Student: One phenylalanine on a helix catches my eye at this site: an aromatic ring with a glutamate beside it in the sequence. Before we discuss what a nanobody could do with it, here are the two chains, each numbered straight through from its first residue rather than by an antibody scheme.

Target, a response regulator from Alphaproteobacteria: MPLTGKRILVVEDEPIIAFSLEDMLLEDGADVVAVGSLEEGLDQVKAGAFDFAILDINLHGKKSYPIAFELVRKGVRFVFASGYGDAEHPAELADVTTLTKPYVLDDIRDIAIDN

Starting nanobody: EVQLVESGGGLVQPGGSLRLSCAASGRTDFVYAMAWFRQAPGQEREFVAGIDLIDDSTLYADSVRGRFTNSRDNSKNTLYLQMNSLRAEDTAVYYCAARPYTTDEDISLLRLYQYWGQGTLVTVSS

Structure prediction before any mutation:
């Protein structure tokens, strides 16, 4: 299993998309935590230990940057997933890979494996 | 890139009520806390009431607790301050402020607020 031993955080406010990502990562052997809000995502990053994260850039009308900054602080690699022409990221996040929707779930999976 | 416009100030008698509004526009998707500060003549600007926009929790200065209530509308772009049981010592210019995310979760810290309105005057006098 390519992701065996990996603990992965998924932050996605659309439940069907979150379940699909979780199912795919679980089939690759990952331990997955999926949450749908800025508050829940931030709580998970502060309390948990993750090897990788997949982070929707917009969560209920707010940018997910609080979660992203905490991931950077903890040294956790992650990617953004974005649905449309989002504003430029803060300079501290400029090097983070951003996948513009419509994204292909296999591309997210391939990035998680390369971690 | 965030603009804040306060309204609702005025002259009111002790024991009276006022409701302040703060309309936010621009890059509000980057704003994670909003607060009211006030400044009386010859005094430093002080925290009054704030809302953490991540979890909607509120914080009040001890001097206003039980008399003032923060709230916001469903769009979450307008912050309100309901001020009841007003006292002469509440006389001040009231400022709406907004801040980006910081790791310091204390929303009362004036130095962390990047965006400020022009203020609205509240006078409590007989």
């Amino acid at each position: 299993m390519p992701l065996t031993g990996k603990r992965i955080l998924v932050v996605e406010d659309e439940p069907i998309i979150a379940f699909s990502l979780e199912d795919m990562l679980l089939e690759d052997g990952a331990d997955v935590v999926a949450v749908g809000s800025l508050e829940e995502g931030l709580d998970q990053v502060k309390a948990g230990a993750f090897d990788f994260a997949i982070l929707d850039i917009n969560l209920h009308g707010k940018k997910s940057y609080p979660i992203a900054f905490e991931l950077v602080r903890k040294g956790v690699r992650f990617v953004f997933a974005s649905g449309y022409g989002d504003a430029e990221h803060p300079a501290e996040l400029a090097d983070v890979t951003t996948l513009t929707k419509p994204y292909v779930l296999d591309d997210i999976r391939d990035i998680a494996i390369d971690n | 890139e965030v603009q804040l416009v306060e309204s609702g100030g005025g002259l009111v008698q002790p024991g009276g009520s006022l409701r302040l509004s703060c309309a936010a526009s621009g890059r509000t998707d980057f704003v994670y806390a909003m607060a009211w500060f006030r400044q009386a003549p010859g005094q430093e600007r002080e925290f009054v009431a704030g809302i953490d926009l991540i979890d909607d929790s509120t914080l009040y200065a001890d001097s206003v607790r039980g008399r003032f209530t923060n709230s916001r509308d469903n769009s979450k772009n307008t912050l309100y301050l309901q001020m009841n049981s007003l006292r002469a010592e509440d006389t001040a210019v009231y400022y709406c402020a907004a801040r980006p995310y910081t790791t310091d979760e204390d929303i009362s810290l004036l130095r962390l607020y990047q965006y400020w309105g022009q203020g609205t005057l509240v006078t409590v006098s007989s």

Tutor: That ring is the target's Phe69, and its neighbor is Glu70. Around them the site offers greasy patches at Leu38, Leu42 and Pro66, positive charges at Lys46, Lys62, Lys63 and Arg73, and negative ones at Glu39 and Asp43. Nothing here has been tested in the lab: the structures and the effects on binding alike come from computer models. For the starting design, the model gives no binding arrangement worth trusting, so it is a baseline without a reliable contact map.

Student: Begin with CDR2 of the binder. What does Asp55His do, trading a negative side chain for an aromatic one that can be neutral or positive?

Tutor: Predicted affinity is higher, so His55 is carried into the new baseline. It now rests against the target's Glu39. We can't say what Asp55 was doing before, but an acid near Glu39 would probably be repelled, and histidine removes that problem.

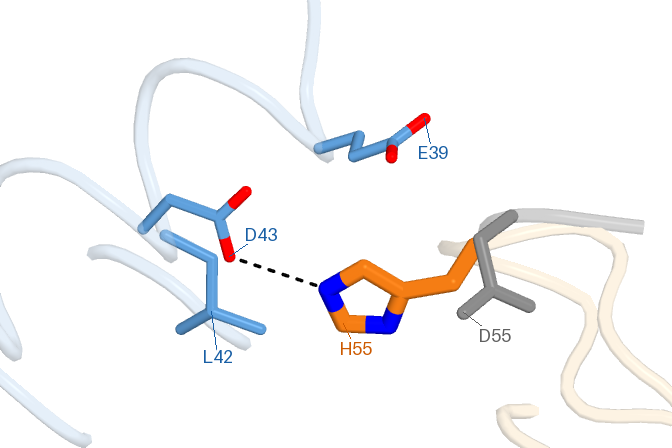
Asp55His in close-up, with the old side chain gray, the new one orange, and the target's Glu39, Leu42 and Asp43 blue. The close-ups each come from a single predicted structure, whose polar contacts are dashed; the discussion ignores those that don't recur across predictions.

Student: Next, CDR3 of the binder. Tyr101Arg swaps an aromatic ring for a long, positively charged chain. With Glu70 on the target, is that a good trade?

Tutor: Predicted affinity is far lower, and the baseline stays put. Tyr101 lies against the target's Leu42, Pro66, Phe69 and Glu70, and also hydrogen-bonds to Glu70. With Arg101 the model can no longer place the binder dependably. The likely reason is the lost aromatic ring, which suits this greasy patch; a charge that could attract Glu70 doesn't make up for it.

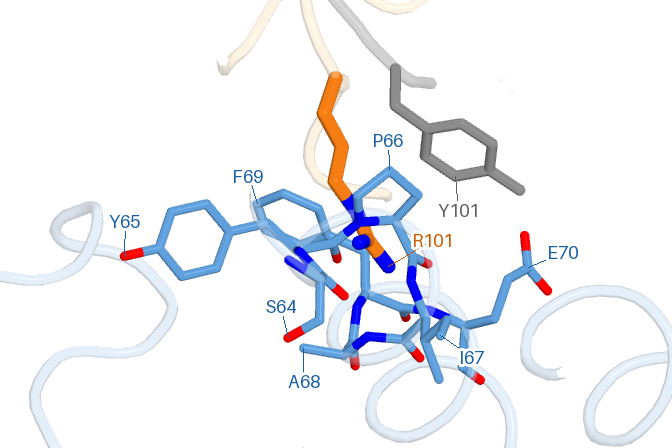
Tyr101Arg laid onto the earlier design's pose, near the target's Pro66, Phe69 and Glu70.

Student: In CDR1, how does Asp29Leu fare, with a greasy side chain replacing an acid?

Tutor: It costs a great deal: predicted affinity is far lower, and Asp29 stays. In the baseline, Asp29 sits against the target's Lys63 and forms a salt bridge with it. The leucine mutant has no reliable pose. Leucine has no charge to offer a lysine, which plausibly explains the loss.

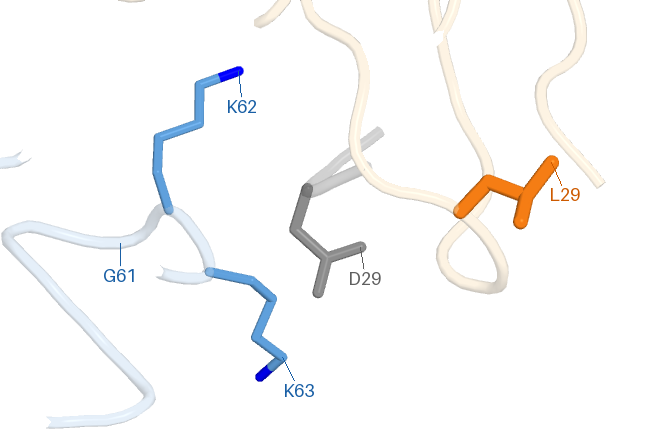
Asp29Leu laid onto the earlier design's pose, near the target's Gly61, Lys62 and Lys63.

Student: Now a double mutant in CDR3: Tyr101Asn together with Thr103Ile. One substitution brings in a small polar side chain, the other a greasy one.

Tutor: Predicted affinity is far lower, so neither substitution is kept. Tyr101 has the contacts already described, while Thr103 only grazes the target's Glu70 and Arg73. Both sets disappear from any trustworthy model. Losing the ring at 101 may well matter, but the two changes came together and their shares can't be separated.

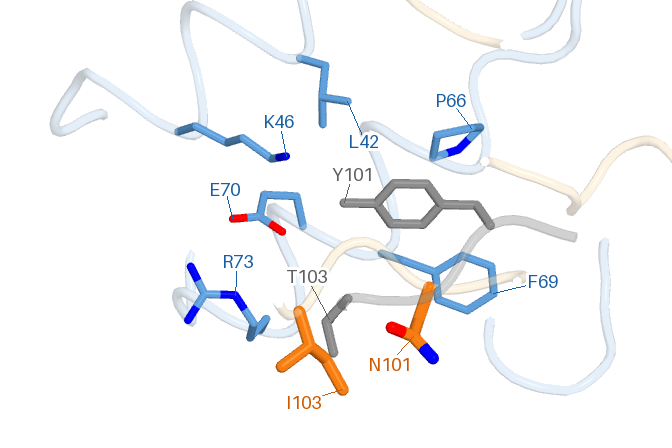
Tyr101Asn and Thr103Ile near the target's Leu42, Pro66, Phe69, Glu70 and Arg73.

Student: And Tyr101Asp on its own, which puts an acid at that position?

Tutor: Predicted affinity is lower, though the drop is not as steep as with arginine. The baseline is unchanged. Again the tyrosine's packing and its hydrogen bond to Glu70 give way to an unreliable pose. Aspartate lacks the ring and would bring a negative charge toward Glu70, so a loss makes sense. Why it is milder than arginine's, the contacts don't show.

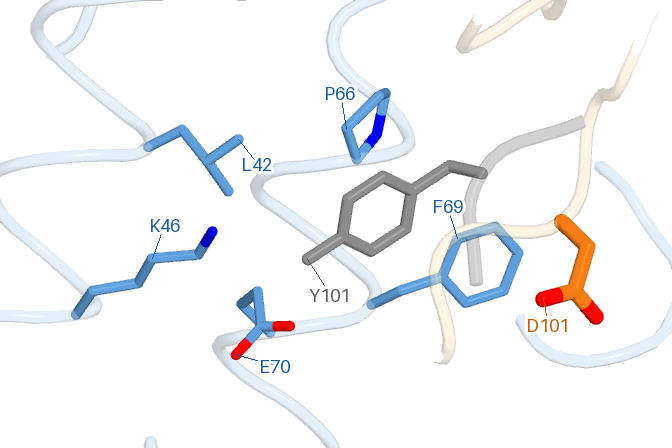
Tyr101Asp laid onto the earlier design's pose, near the target's Leu42, Lys46, Pro66, Phe69 and Glu70.

Student: Back to CDR2 for Leu53Arg, a greasy side chain becoming a positive one.

Tutor: Here predicted affinity is far lower, and Leu53 remains. That is a big effect for a residue with only a marginal contact, to the target's Lys62. The arginine mutant has no dependable pose. Repulsion between two positive side chains is a reasonable guess, though so small a contact doesn't account for the full size of the drop.

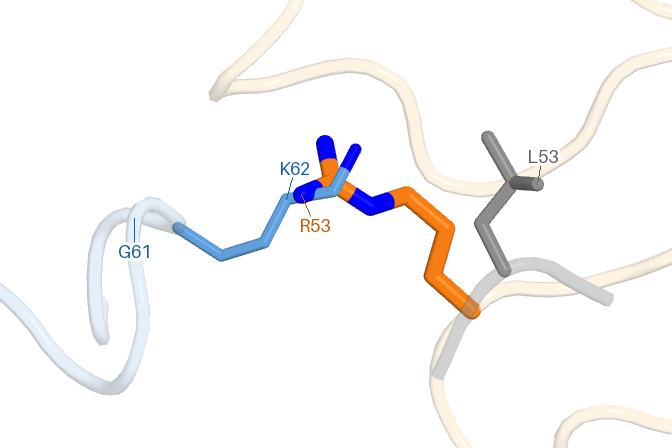
Leu53Arg laid onto the earlier design's pose, near the target's Gly61 and Lys62.

Student: Another pair: Thr28Ile in CDR1 with Thr103Ser in CDR3. The first makes a side chain greasier, the second trims one slightly.

Tutor: Predicted affinity is about the same, so the baseline keeps both threonines. Thr28 has a slight contact with the target's Lys62, and Ile28 has none that persists. Ser103 stays at the edge of Glu70 and Arg73, just as Thr103 did. Little contact was at stake, which fits the flat result.

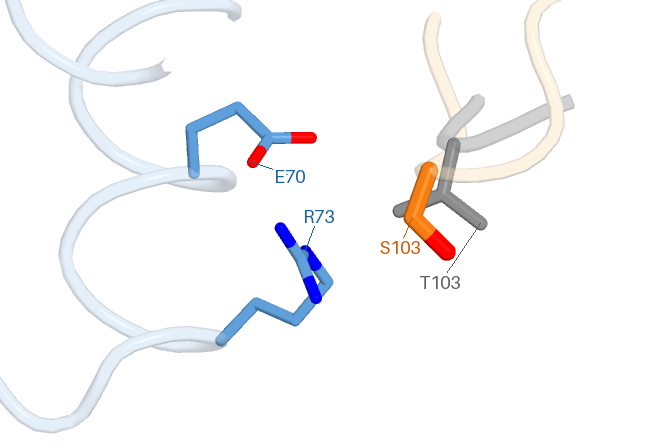
Thr103Ser near the target's Glu70 and Arg73.

Student: What about Thr103His with Glu105Asp, both in CDR3? That's a larger, aromatic side chain at 103 and a shorter acid at 105.

Tutor: Predicted affinity is higher, and both substitutions join the baseline. Where Thr103 made only a fringe contact, His103 hydrogen-bonds to the target's Glu70 and Arg73 and lies against Arg73. Asp105 keeps the salt bridge to Lys46 that Glu105 had. The new contacts are all at 103, which hints that histidine's larger polar ring helps, but no mutant tests either change alone.

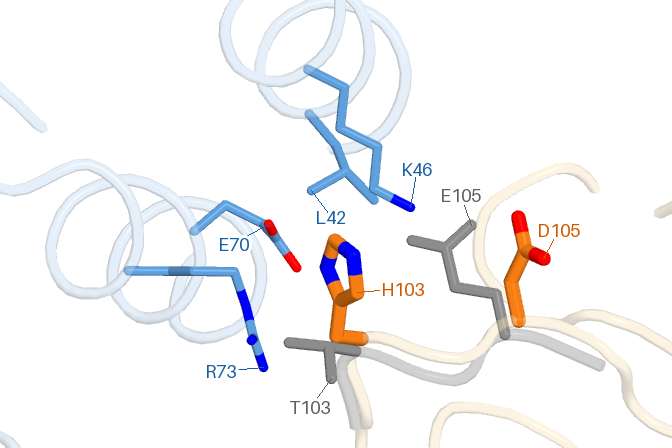
Thr103His and Glu105Asp near the target's Leu42, Lys46, Glu70 and Arg73.

Student: In CDR1, Phe30Tyr adds just a hydroxyl group. Does it register?

Tutor: Hardly: predicted affinity is about the same, and Phe30 stays in the baseline. Phenylalanine rests on the target's Tyr65; tyrosine does too, and also touches Pro90. The ring is kept, so a similar result is unsurprising, and the extra contact brings no predicted benefit.

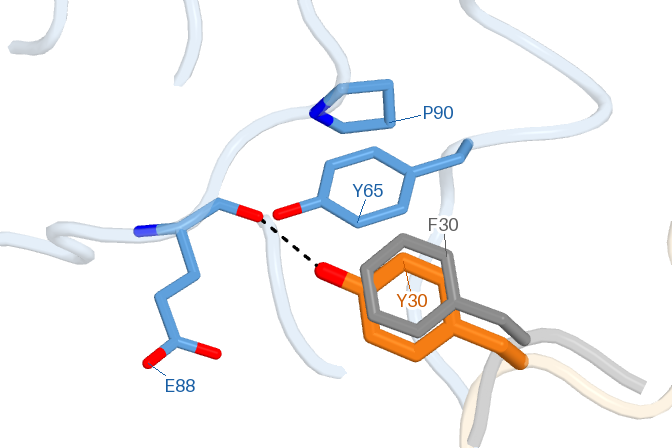
Phe30Tyr near the target's Tyr65, Glu88 and Pro90.

Student: Then Phe30Ile, at the same position, gives up the ring for a smaller, branched greasy side chain.

Tutor: Predicted affinity is higher, and Ile30 enters the baseline. It touches both Lys63 and Tyr65 of the target, where Phe30 touched only Tyr65. Nearby, Asp29 gains a backbone-to-backbone hydrogen bond with Lys63, while His103 loses its hydrogen bond to Arg73. Perhaps the smaller side chain lets this loop sit better against Lys63.

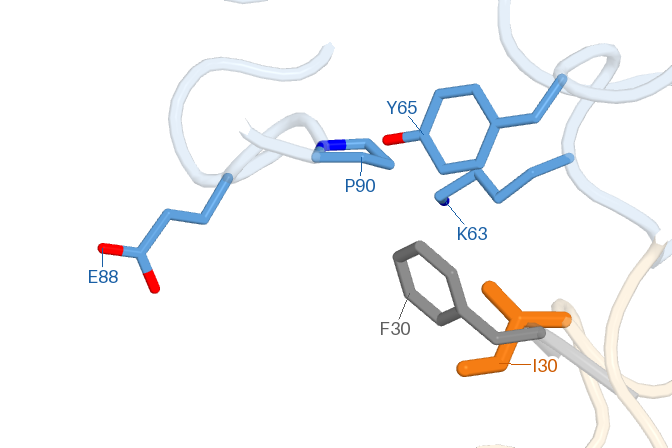
Phe30Ile near the target's Lys63, Tyr65, Glu88 and Pro90.

Student: Two residues along is another CDR1 aromatic. What follows from Tyr32His, a smaller and more polar ring?

Tutor: Predicted affinity is far lower, so Tyr32 is retained. It packs against the target's Leu38 and Pro66, and its side chain hydrogen-bonds to the backbone of Lys63. With histidine, no pose can be trusted. A more polar ring is probably a poorer match for leucine and proline.

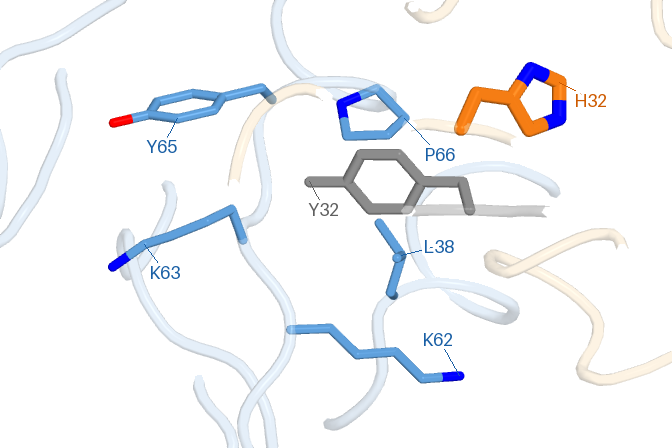
Tyr32His near the target's Leu38, Lys62, Lys63, Tyr65 and Pro66.

Student: Tyr32Trp goes the other way, toward a larger aromatic.

Tutor: That too leaves predicted affinity far lower, and the baseline holds. Trp32 still packs on Leu38 and Pro66, and adds Lys63, but the hydrogen bond to Lys63's backbone is gone. Around it, Thr28's backbone hydrogen bond to Lys62 and both of Asp29's polar links to Lys63 are lost. In their place come a backbone hydrogen bond from Leu53 and a salt bridge from Asp56, both to Lys62. Tryptophan's bulk may be what disturbs the loop.

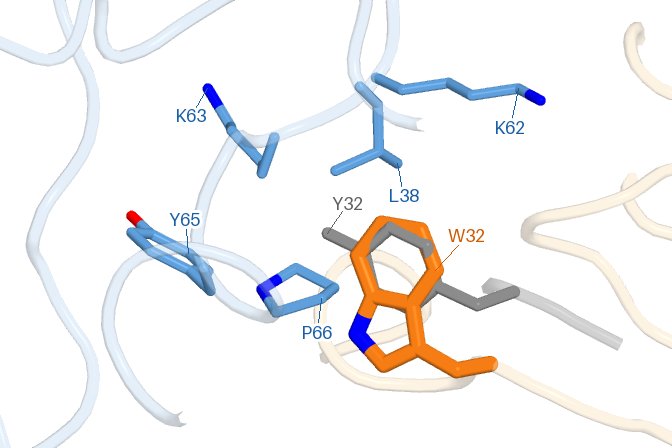
Tyr32Trp near the target's Leu38, Lys62, Lys63, Tyr65 and Pro66.

Student: Return to position 29 with Asp29Pro, a rigid residue with no charge.

Tutor: Predicted affinity is far lower, and Asp29 stays. It now has more to lose: packing, a salt bridge and a backbone-to-backbone hydrogen bond, all with the target's Lys63. The proline mutant yields no reliable pose. As with leucine, the missing negative charge is a likely cause.

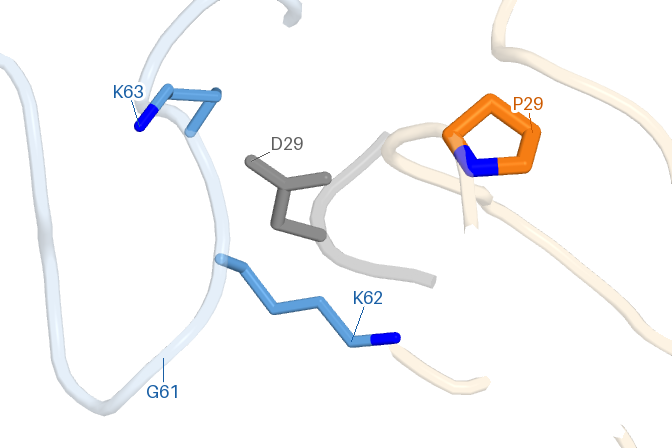
Asp29Pro laid onto the earlier design's pose, near the target's Gly61, Lys62 and Lys63.

Student: Tyr32Phe removes only the hydroxyl. Is that hydrogen bond to Lys63's backbone essential?

Tutor: Apparently not, since predicted affinity is about the same, although the baseline keeps tyrosine. Phe32 packs on Leu38, Lys63, Tyr65 and Pro66. Thr28's backbone hydrogen bond to Lys62 and Asp29's salt bridge and backbone bond to Lys63 go missing, but Leu53 and Ile54 gain backbone hydrogen bonds to Lys62, and Arg27's side chain gains one to the backbone of Glu88. Gains and losses seem to balance, with an aromatic ring of similar size still in place.

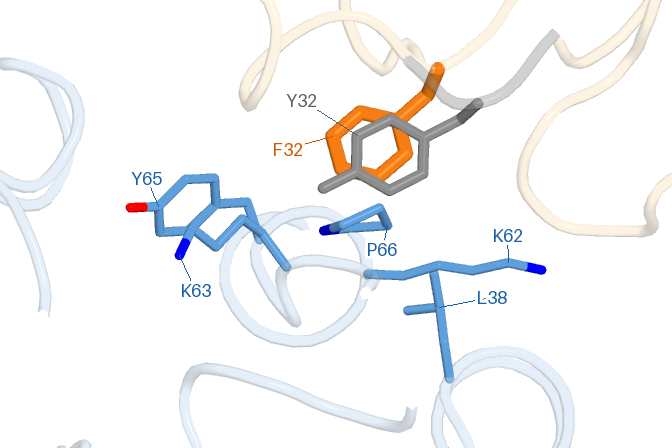
Tyr32Phe near the target's Leu38, Lys62, Lys63, Tyr65 and Pro66.

Student: Next, Val31Thr in CDR1 paired with Ile54Ala in CDR2: one more polar side chain, one much smaller.

Tutor: Predicted affinity is far lower, and both originals stay. Val31 gives a backbone hydrogen bond to Lys62, and Ile54 packs on Leu38, Glu39, Leu42 and Pro66. In the mutant the binder sits differently, and neither position keeps a lasting contact. Alanine offers much less greasy surface than isoleucine, a plausible factor, but the pair can't be untangled.

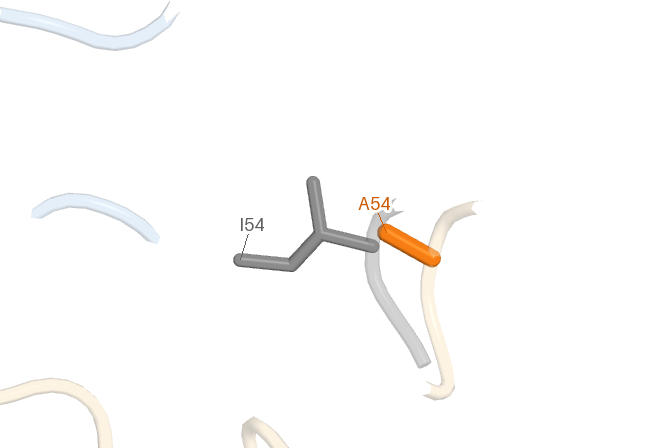
Ile54Ala, with the old binder laid onto the new pose; no target residue is close enough to be drawn.

Student: And Asp29Ala, which simply cuts the acid back to a stub?

Tutor: Predicted affinity is far lower once more, leaving Asp29 in the baseline. The links to Lys63 vanish along with any dependable pose. Alanine is small and unremarkable, so this is the plainest sign that the acid itself matters.

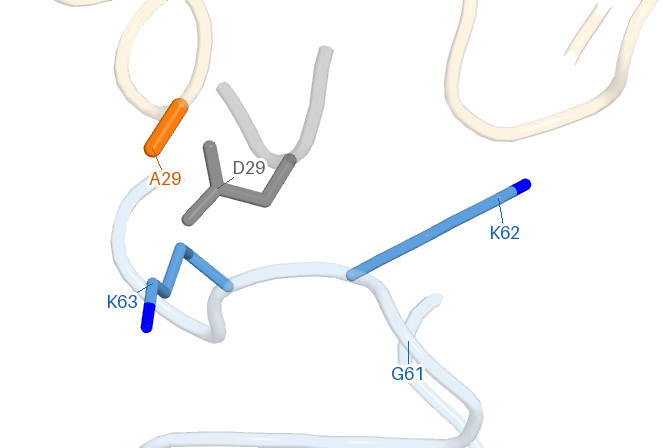
Asp29Ala near the target's Gly61, Lys62 and Lys63.

Student: Consider Ile30Tyr and Tyr32Phe together, both in CDR1.

Tutor: Predicted affinity is lower, and neither is adopted. Tyr30 touches Tyr65 but not Lys63, and Phe32 keeps Leu38 and Pro66 without the hydrogen bond to Lys63's backbone. Backbone hydrogen bonds from Thr28 to Lys62 and from Asp29 to Lys63 are lost, while His103 regains its bond to Arg73. Phe32 alone was about neutral, so suspicion falls on Tyr30 or on the combination.

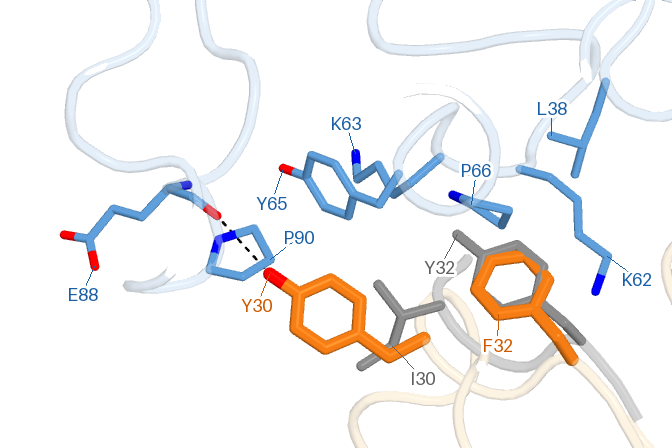
Ile30Tyr and Tyr32Phe near the target's Leu38, Lys62, Lys63, Tyr65 and Pro66.

Student: Finally Tyr101Gln, a polar, uncharged side chain in CDR3.

Tutor: Predicted affinity is far lower, and Tyr101 stays. In this baseline it packs on Pro66, Phe69 and Glu70 and hydrogen-bonds to Glu70; the glutamine mutant has no trustworthy pose. Glutamine can still form hydrogen bonds, so the missing ring again looks like the likeliest explanation.

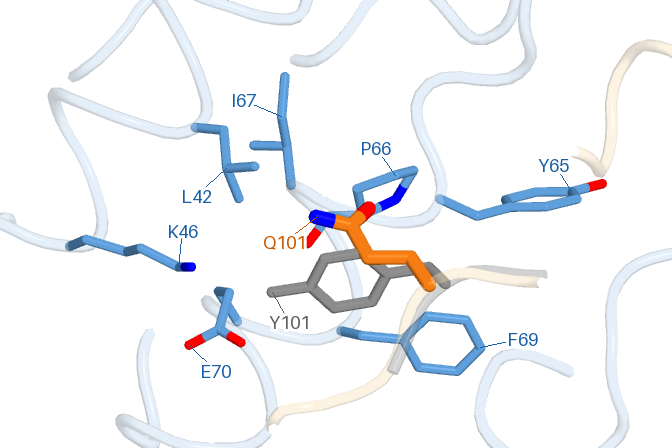
Tyr101Gln laid onto the earlier design's pose, near the target's Pro66, Phe69 and Glu70.

Student: So which design stands at the end?

Tutor: The one carrying Phe30Ile, Asp55His, Thr103His and Glu105Asp. Its predicted affinity is far higher than the starting design's, and its modelled interface earns moderate confidence.

Final nanobody: EVQLVESGGGLVQPGGSLRLSCAASGRTDIVYAMAWFRQAPGQEREFVAGIDLIHDSTLYADSVRGRFTNSRDNSKNTLYLQMNSLRAEDTAVYYCAARPYTHDDDISLLRLYQYWGQGTLVTVSS

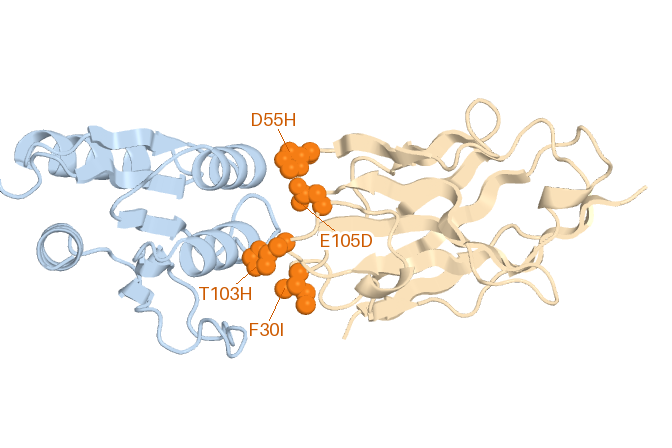
The whole final complex, with the target pale blue, the binder pale orange, and the side chains that differ from the start as orange spheres.

Student: What, then, does this target want from a binder?

Tutor: The predictions favor an aromatic ring with a hydroxyl at 101, set against Pro66, Phe69 and Glu70; every replacement tried there lowers predicted affinity. They favor an acid at 29 facing Lys63, since leucine, proline and alanine all fail badly. At 32 they favor tyrosine or phenylalanine over Leu38 and Pro66, not histidine or tryptophan. At 30, isoleucine is preferred to phenylalanine or tyrosine beside Lys63 and Tyr65.

In CDR2, histidine at 55 suits the acidic spot formed by Glu39 and Asp43, to which it hydrogen-bonds in the final model. Greasy isoleucine at 54 probably helps cover Leu38, Leu42 and Pro66, though it was only tested alongside a change at 31. In CDR3, histidine at 103 near Glu70 and Arg73, with an acid at 105 for Lys46, looks favorable as a pair.

As for what to avoid, the predictions warn against a positive charge at 53, near Lys62, and against giving up the ring at 101 for a polar or charged chain. Whether any of these designs really binds is still unknown.